# Nanobody substitutions against a Diversispora HMG box protein

The target, an HMG box domain-containing protein from Diversispora: MDLQTRANNLLINLNIHPPPNIENVINSKNFKKSSRRHGNYTGFKLLRFNVANKSKLLGENNPFIISKISNFLWENSTKREKSEYIDLAKRIKALLRNKKMTIP

The starting nanobody, numbered sequentially along its chain: QVQLVESGGGLVQVGGSLRLSCVVSGSIRYIVAMGWYRQAPGKRREMVADINFLDSTKYAGSVKGRFTISRDNAKKTSYLQMNNVKPEDTGVYYCRLLVKPTYWGQGTQVTVSS

Co-folded model of the target and the binder:
């Protein structure tokens, strides 16, 4: 199956709105690894994180496909949908600022 | 379910222009890769143009430079702009949603007259 067909089938089958619960994000091992390298979270980065996780569950791990899908989904999300990811990013930033001194 | 409805077909003079539309309705939120196909009497259905979700396009050699495929995701619509039409462009034009399972429209007749 070519890259275009894989991407199209992902777009049909992905359900990335609303965003995941904050607990599911901050407790995931992939997120914990990423947060140690990058302290700056945006709504788009959290949408991409959710796309990557759900794409893996659908059998798609190609980062090029995941990046293109994430860009498309962000551009085609409503203002309300984007704001839900932006609000999640703000909540995570606040939570991580409070936990920064306790990370072993 | 998903439905595809073509419109805009009809009679057009050689060298003229015509714009076909394909509206996608039903439980699908995003129009993804779309295709336009055509079938002349006694021939197999052939690809005319494809557009993917990133707006990258492909064309059959016989229409390249004359036809343009586009997509408006807000309207869930694909367009086929047919310019400088030739008699060999006559046929039934179908839109296709390029996913699994694939969906076809019912077709719209294009007739090129001299």
């Amino acid at each position: 199956m070519d890259l275009q067909t894989r991407a199209n089938n992902l777009l049909i089958n992905l359900n990335i709105h609303p965003p995941p619960n904050i607990e599911n994000v901050i407790n995931s091992k992939n997120f914990k690894k990423s947060s140690r390298r990058h302290g700056n979270y945006t709504g788009f980065k959290l949408l991409r994180f959710n796309v990557a996780n759900k794409s893996k569950l659908l059998g798609e791990n190609n980062p090029f496909i995941i990046s293109k899908i994430s860009n498309f989904l962000w551009e085609n999300s409503t203002k309300r949908e984007k704001s839900e990811y932006i609000d999640l990013a703000k909540r995570i930033k606040a939570l991580l600022r409070n936990k920064k001194m306790t990370i072993p | 379910q998903v439905q595809l409805v073509e419109s805009g077909g009809g009679l057009v003079q050689v060298g003229g222009s015509l714009r076909l539309s394909c509206v996608v309705s039903g439980s699908i939120r995003y129009i993804v890769a779309m295709g336009w196909y055509r079938q002349a009497p006694g021939k197999r259905r052939e690809m005319v143009a494809d557009i993917n979700f990133l707006d990258s396009t492909k064309y059959a050699g016989s229409v390249k430079g004359r036809f343009t495929i586009s997509r408006d995701n807000a309207k869930k619509t694909s367009y086929l702009q047919m310019n400088n039409v030739k008699p060999e462009d006559t046929g039934v034009y179908y839109c296709r949603l390029l996913v699994k399972p694939t969906y076809w429209g019912q077709g719209t007749q294009v007739t090129v007259s001299s």

The structures and binding effects described here, however plausible, were computed and not measured.

## 1. Binder positions 54 and 58

Changing leucine 54 to tryptophan and lysine 58 to arginine was predicted to weaken binding relative to the template, meaning the best design so far, here the starting one. In CDR2, Leu54 had rested against the target's Lys68, while Lys58 had no lasting partner. The variant could not be placed reliably on the target, so its contacts were unknown and both substitutions were dropped.

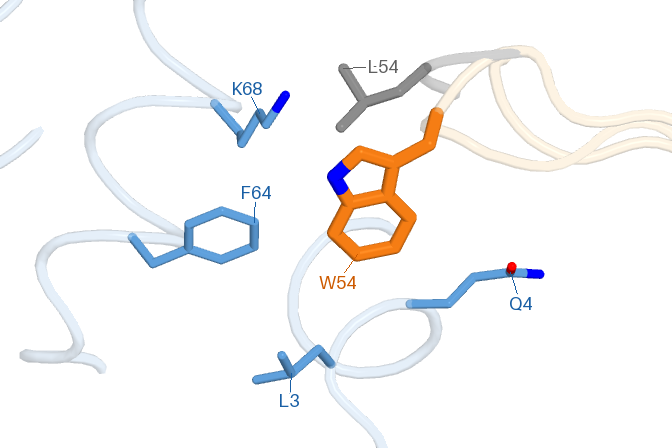
Leucine 54 to tryptophan near target Phe64 and Lys68, with the old side chain gray, the new one orange and target residues blue. Dashes in these pictures mark polar contacts in a single prediction; only those that persist from model to model count as bonds in the text.

## 2. Binder positions 54 and 99

Leucine 54 to tryptophan was paired with valine 99 to threonine, and predicted binding suffered. Val99, in CDR3, had packed against target Asn8 and Ile12. Again no dependable complex emerged. The shared tryptophan, much bulkier than leucine, was a suspect, but it had not been tested alone. The template stayed.

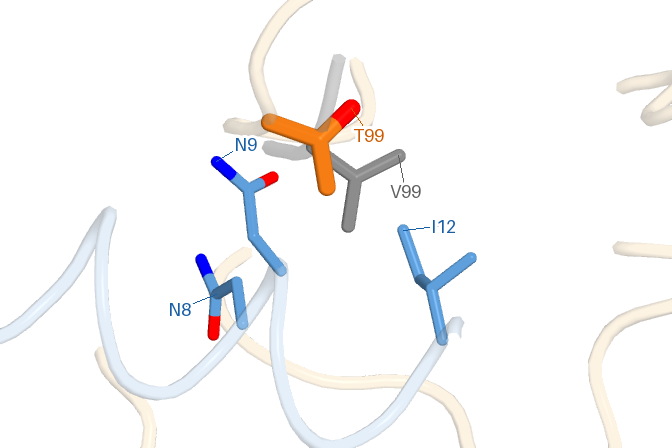
Valine 99 to threonine beside target Asn8, Asn9 and Ile12.

## 3. Binder positions 29 and 53

Arginine 29 to lysine together with phenylalanine 53 to tyrosine disfavored binding in the model. Arg29, in CDR1, had formed a salt bridge with target Glu81, and Phe53, in CDR2, had lain against target Ala7, Leu11, Lys68, Ile69 and Phe72. Lysine keeps the charge with less reach, and tyrosine brings a hydroxyl to a mostly nonpolar patch. Either could have hurt, but the discarded variant's placement was too uncertain to tell.

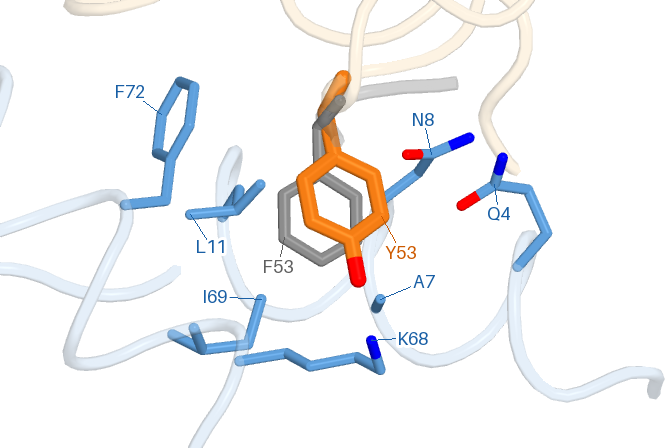
Phenylalanine 53 to tyrosine among target Ala7, Leu11, Lys68, Ile69 and Phe72.

## 4. Binder positions 29 and 32

Introducing arginine 29 to leucine and valine 32 to glutamine brought a decline in predicted binding. Leucine cannot form a salt bridge with target Glu81, and glutamine put a longer, polar side chain where CDR1's Val32 had met target Asn8 and Leu11. No trustworthy binding geometry was found, and neither substitution was kept.

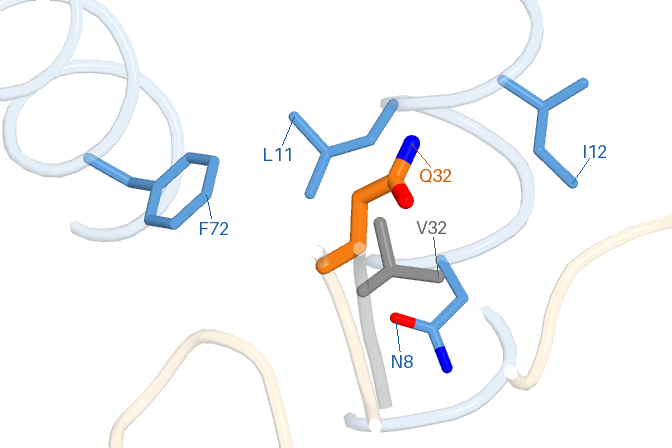
Valine 32 to glutamine near target Asn8, Leu11 and Ile12.

## 5. Binder position 53

Against the template, phenylalanine 53 to glycine came out worse in the calculation and was set aside. Glycine removed the entire ring that had covered the target's patch around Leu11, Ile69 and Phe72, and the binder no longer docked convincingly. Because this substitution came alone, it suggested that the ring was an anchor, although glycine may also have loosened the loop.

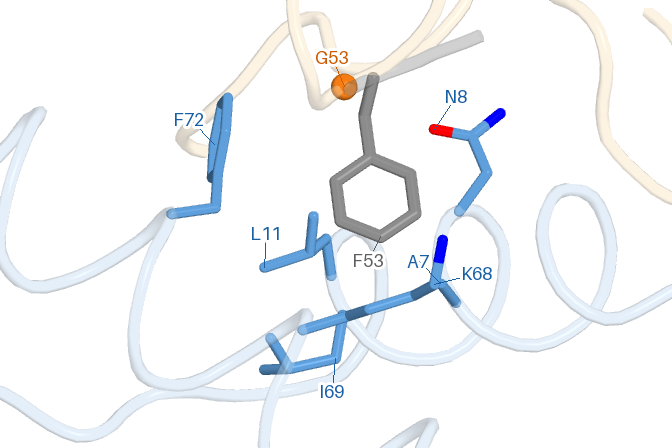
Phenylalanine 53 to glycine beside target Leu11, Ile69 and Phe72.

## 6. Binder positions 32 and 33

For valine 32 to asparagine with alanine 33 to serine, predicted binding showed a loss relative to the template. Both made CDR1 more polar, where Val32 had touched target Asn8 and Leu11 and Ala33 had touched target Gln4. An amide may be a poor partner for Leu11, but the complex was unresolved and the effects inseparable. The template was retained.

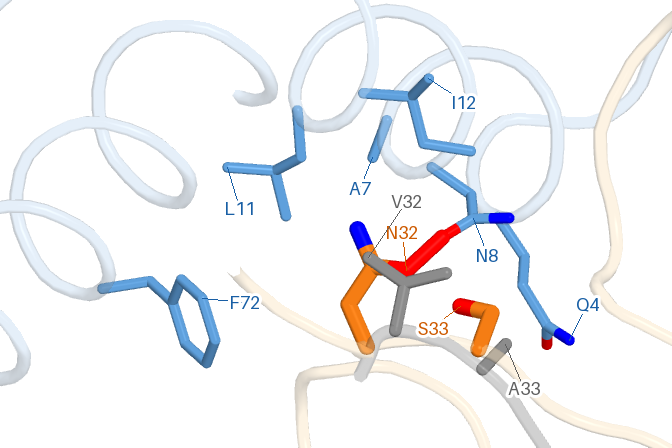
Valine 32 to asparagine and alanine 33 to serine near target Gln4, Asn8 and Leu11.

## 7. Binder position 29

On its own, arginine 29 to serine was predicted to weaken binding. Serine is short and uncharged, so it could not replace the salt bridge to target Glu81, and no reliable arrangement of the pair remained. The result suggested that arginine's charge and reach mattered here, and Arg29 stayed.

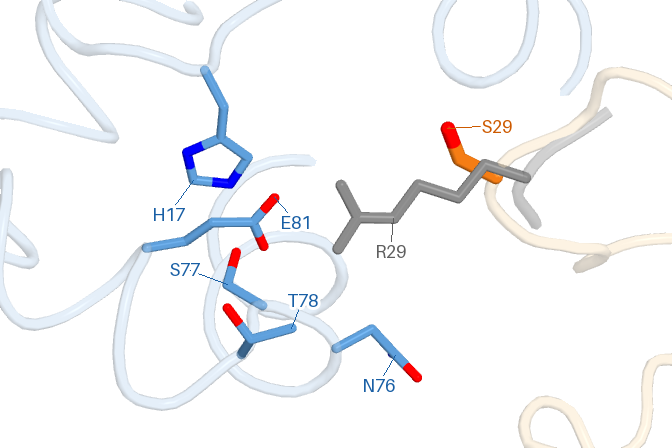
Arginine 29 to serine near target Asn76 and Glu81, with the variant laid onto the template's pose.

## 8. Binder positions 29 and 32

The binder was changed by arginine 29 to glutamine and valine 32 to phenylalanine, and what followed was impaired binding in the model. Glutamine lacks the charge that had paired with target Glu81, while phenylalanine might have crowded target Asn8 and Leu11. The placement was again doubtful, and the lost charge alone could have explained the result. Neither substitution went forward.

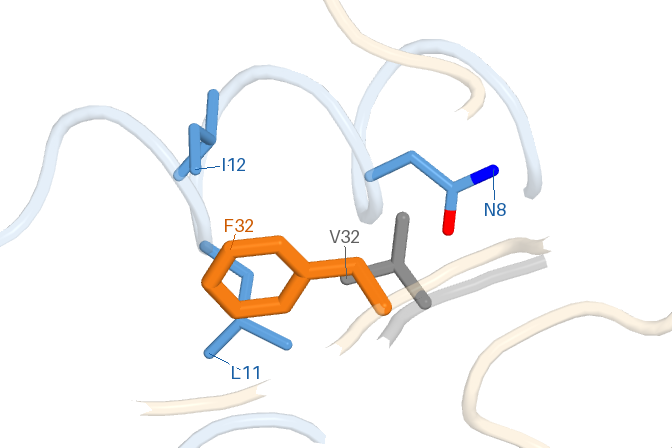
Valine 32 to phenylalanine beside target Asn8, Leu11 and Ile12.

## 9. Binder position 33

Alanine 33 to glycine, in CDR1, favored predicted binding. The packing against target Gln4 gave way to a hydrogen bond from the binder's backbone to target Asn8. Elsewhere, Arg29 gained a hydrogen bond to the backbone of target Asn76, Val99 reached target Asn9, and Lys100 reached target Met1. Removing the methyl group may have let the loop settle differently against the helix in this setting. This variant became the template.

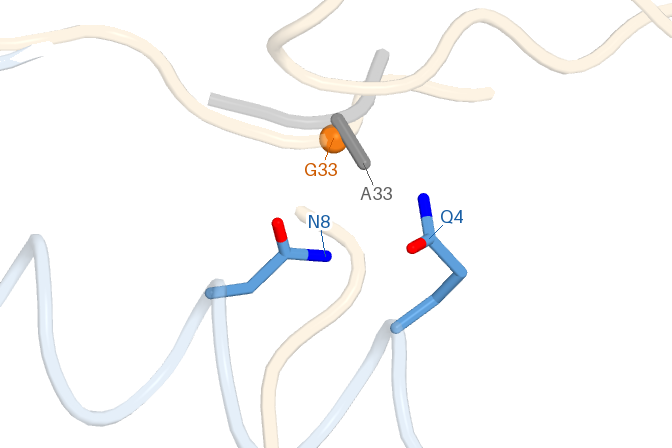
Alanine 33 to glycine beside target Gln4 and Asn8.

## 10. Binder positions 54 and 58

Introducing leucine 54 to tryptophan and lysine 58 to arginine into the new template produced a large drop in predicted binding. Leu54 had only grazed target Lys68, and Lys58 still had no steady partner. The variant could not be positioned with confidence and was dropped. Even a light contact may leave too little room for an indole ring, though tryptophan had still not been tested alone.

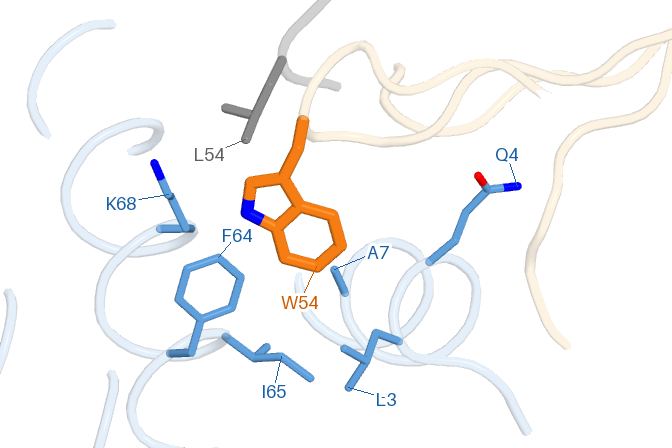
Leucine 54 to tryptophan near target Phe64, Ile65 and Lys68.

## 11. Binder positions 58 and 99

Compared with the template, lysine 58 to arginine plus valine 99 to threonine was computed to bind far better. Where lysine had made no steady contact, Arg58 formed a salt bridge with target Asp2, hydrogen-bonded to target Gln4 and Thr5, and packed against Gln4. Its guanidinium group suits such a cluster of acceptors. Thr99 merely brushed target Ile12, whereas valine had packed against Asn8, Asn9 and Ile12.

The binder also shifted on the target. Its Tyr30 gained target Leu11, and its Asp50 and Asn52 hydrogen-bonded to target Gln4 and Asn8, respectively. Lost were binder Ile28's contact with Ile12, Tyr30's packing on Asn76 and Gly33's bond to Asn8.

The contacts pointed to Arg58, but the gain belonged to the pair, which entered the template. Each had earlier fared poorly alongside Trp54, adding to the suspicion of that residue.

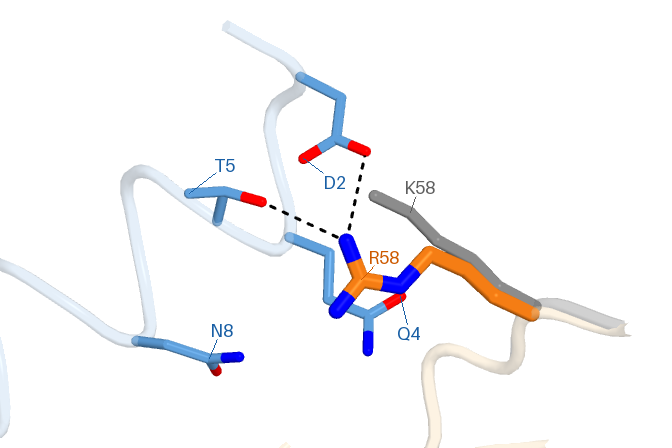
Lysine 58 to arginine near target Asp2, Gln4 and Thr5, with the old binder laid onto the variant's pose.

## 12. Binder positions 33 and 101

With glycine 33 to serine and proline 101 to serine, the predicted result was a gain over the template. Gly33 had no lasting contact after the shift, and Ser33 only skimmed target Asn8. Position 101, in CDR3, had no steady partner either way. Binder Leu98 gained packing on target Ile12, while Asp50 lost its bond to target Gln4 and Asn52 its packing on target Asn8. These contacts did not clearly explain the improvement. Both serines were carried forward.

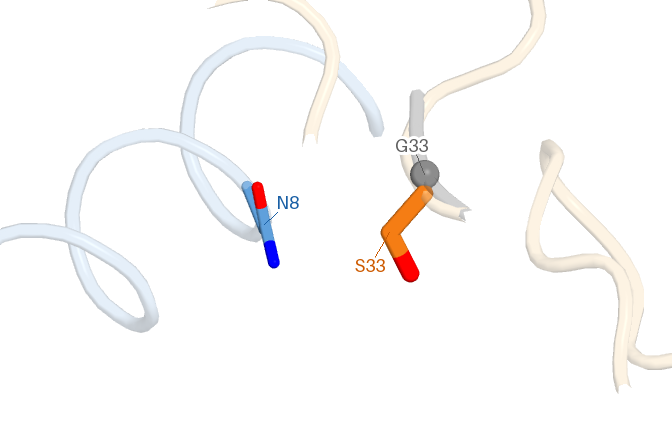
Glycine 33 to serine beside target Asn8.

## 13. Binder positions 33 and 58

Serine 33 to alanine with arginine 58 to lysine was predicted to leave binding about unchanged. Alanine skimmed target Asn8 as serine had. Lysine kept the salt bridge to target Asp2, the bond to Thr5 and the packing on Gln4. It lost the hydrogen bond to Gln4, but binder Asp50 gained one. In this arrangement either long, positive side chain appeared to serve, which cautioned against crediting arginine alone for the earlier gain. The template stood.

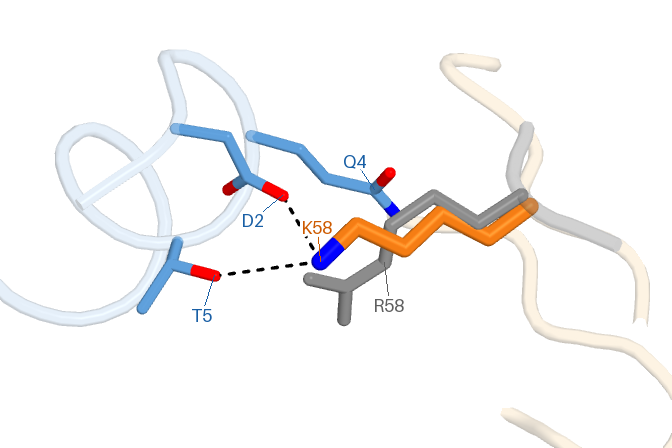
Arginine 58 to lysine beside target Asp2, Gln4 and Thr5.

## 14. Binder position 57

The binder was changed by threonine 57 to valine, with essentially no net effect on modelled binding. Both residues made only marginal contact with target Gln4. Valine has nearly threonine's shape without its hydroxyl, so that group probably contributed little at this CDR2 position. Thr57 was kept.

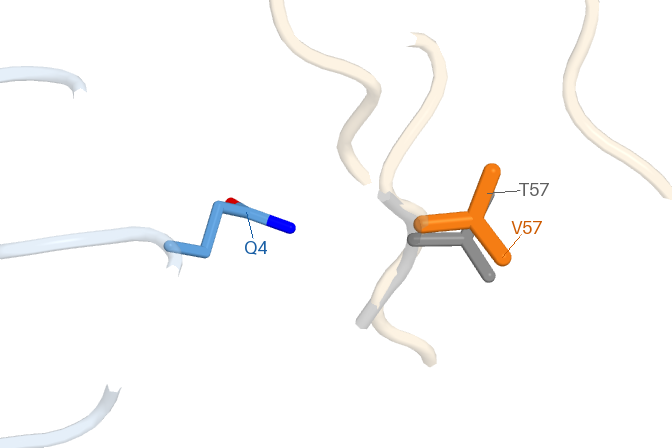
Threonine 57 to valine beside target Gln4.

## 15. Binder position 54

Leucine 54 to alanine had a roughly neutral influence on predicted binding. Alanine still packed against target Lys68, binder Phe53 gained contact with that lysine, and Asp50 bonded to target Gln4. The position seemed to accept a smaller side chain more readily than a larger one. The template kept Leu54.

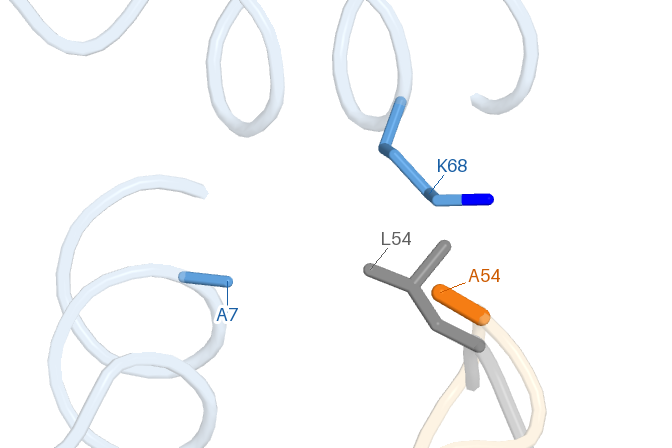
Leucine 54 to alanine near target Ala7 and Lys68.

## 16. Binder position 56

Introducing serine 56 to glycine brought no real shift in predicted binding. Ser56, in CDR2, had packed against target Gln4 and hydrogen-bonded to it through both side chain and backbone. Glycine kept only the backbone bond, and binder Arg58 also lost its bond to Gln4. Those side-chain bonds apparently added little, perhaps because water could replace them. The template was unchanged.

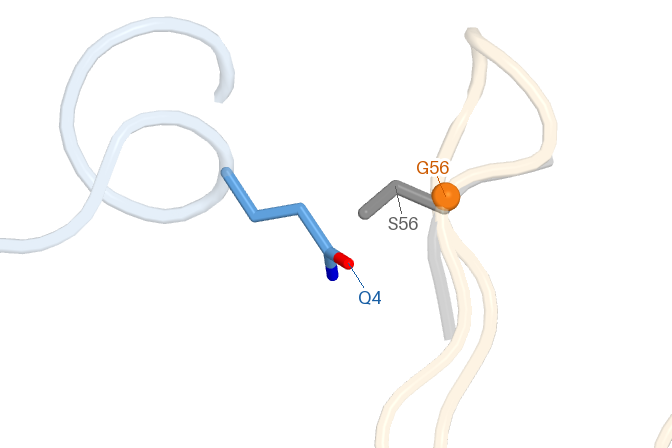
Serine 56 to glycine beside target Gln4.

## 17. Binder positions 56 and 98

Against the template, serine 56 to threonine with leucine 98 to asparagine came out worse in the calculation. Threonine kept the backbone bond and packing with target Gln4 but lost the side-chain bond, while binder Asp50 gained one. In CDR3, Asn98 gave up leucine's packing on target Ile12. Since glycine had been tolerated at 56, this lost nonpolar contact was the likelier cause, though threonine's extra bulk could not be excluded. Neither substitution was kept.

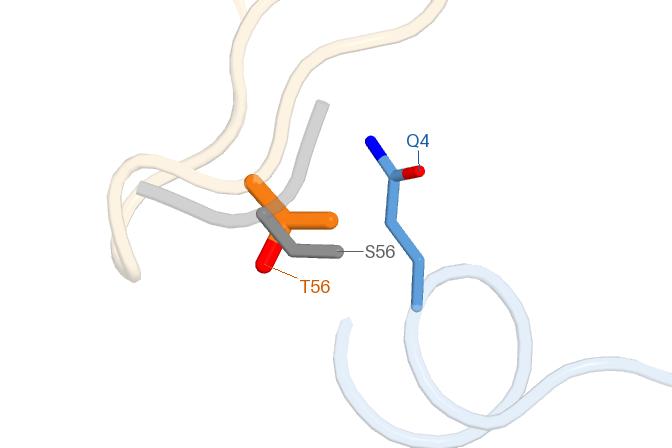
Serine 56 to threonine beside target Gln4.

## The best design and what the target wants

Variant 12 was the best overall, with a confidently modelled interface and far better predicted binding than the start. Its net substitutions were alanine 33 to serine, lysine 58 to arginine, valine 99 to threonine and proline 101 to serine.

Final sequence: QVQLVESGGGLVQVGGSLRLSCVVSGSIRYIVSMGWYRQAPGKRREMVADINFLDSTRYAGSVKGRFTISRDNAKKTSYLQMNNVKPEDTGVYYCRLLTKSTYWGQGTQVTVSS

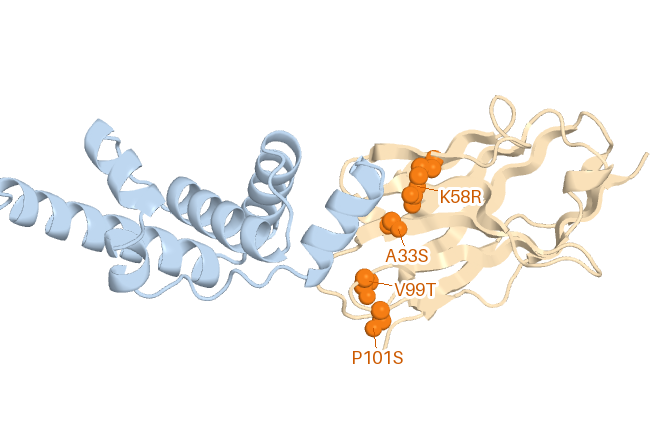
The final complex, with the target pale blue, the binder pale orange and side chains that differ from the start as orange spheres.

The predictions favored a nonpolar center on the target's helices. Binder Phe53 covered target Ala7, Leu11, Ile69 and Phe72, and Tyr30, never varied, lay against Leu11, Phe72, Leu73 and Asn76. Binder Val32 met target Asn8, Leu11 and Ile12, and Leu98 also packed on Ile12.

Around that center, they favored positive side chains facing the target's acids: arginine at 29 for Glu81, and arginine or lysine at 58 for Asp2. Binder Asn52, Ser56 and Lys100 hydrogen-bonded to target Asn8, Gln4 and Asn15, respectively. Small residues suited position 33, with the preference depending on context, and the model tolerated alanine at 54, glycine at 56 and valine at 57.

The clearest things to avoid, by these predictions, were removing the ring at 53 and giving up the long, charged side chain at 29. Tryptophan at 54, polar or bulky residues at 32 and asparagine at 98 also looked unfavorable, though each was seen only alongside another substitution.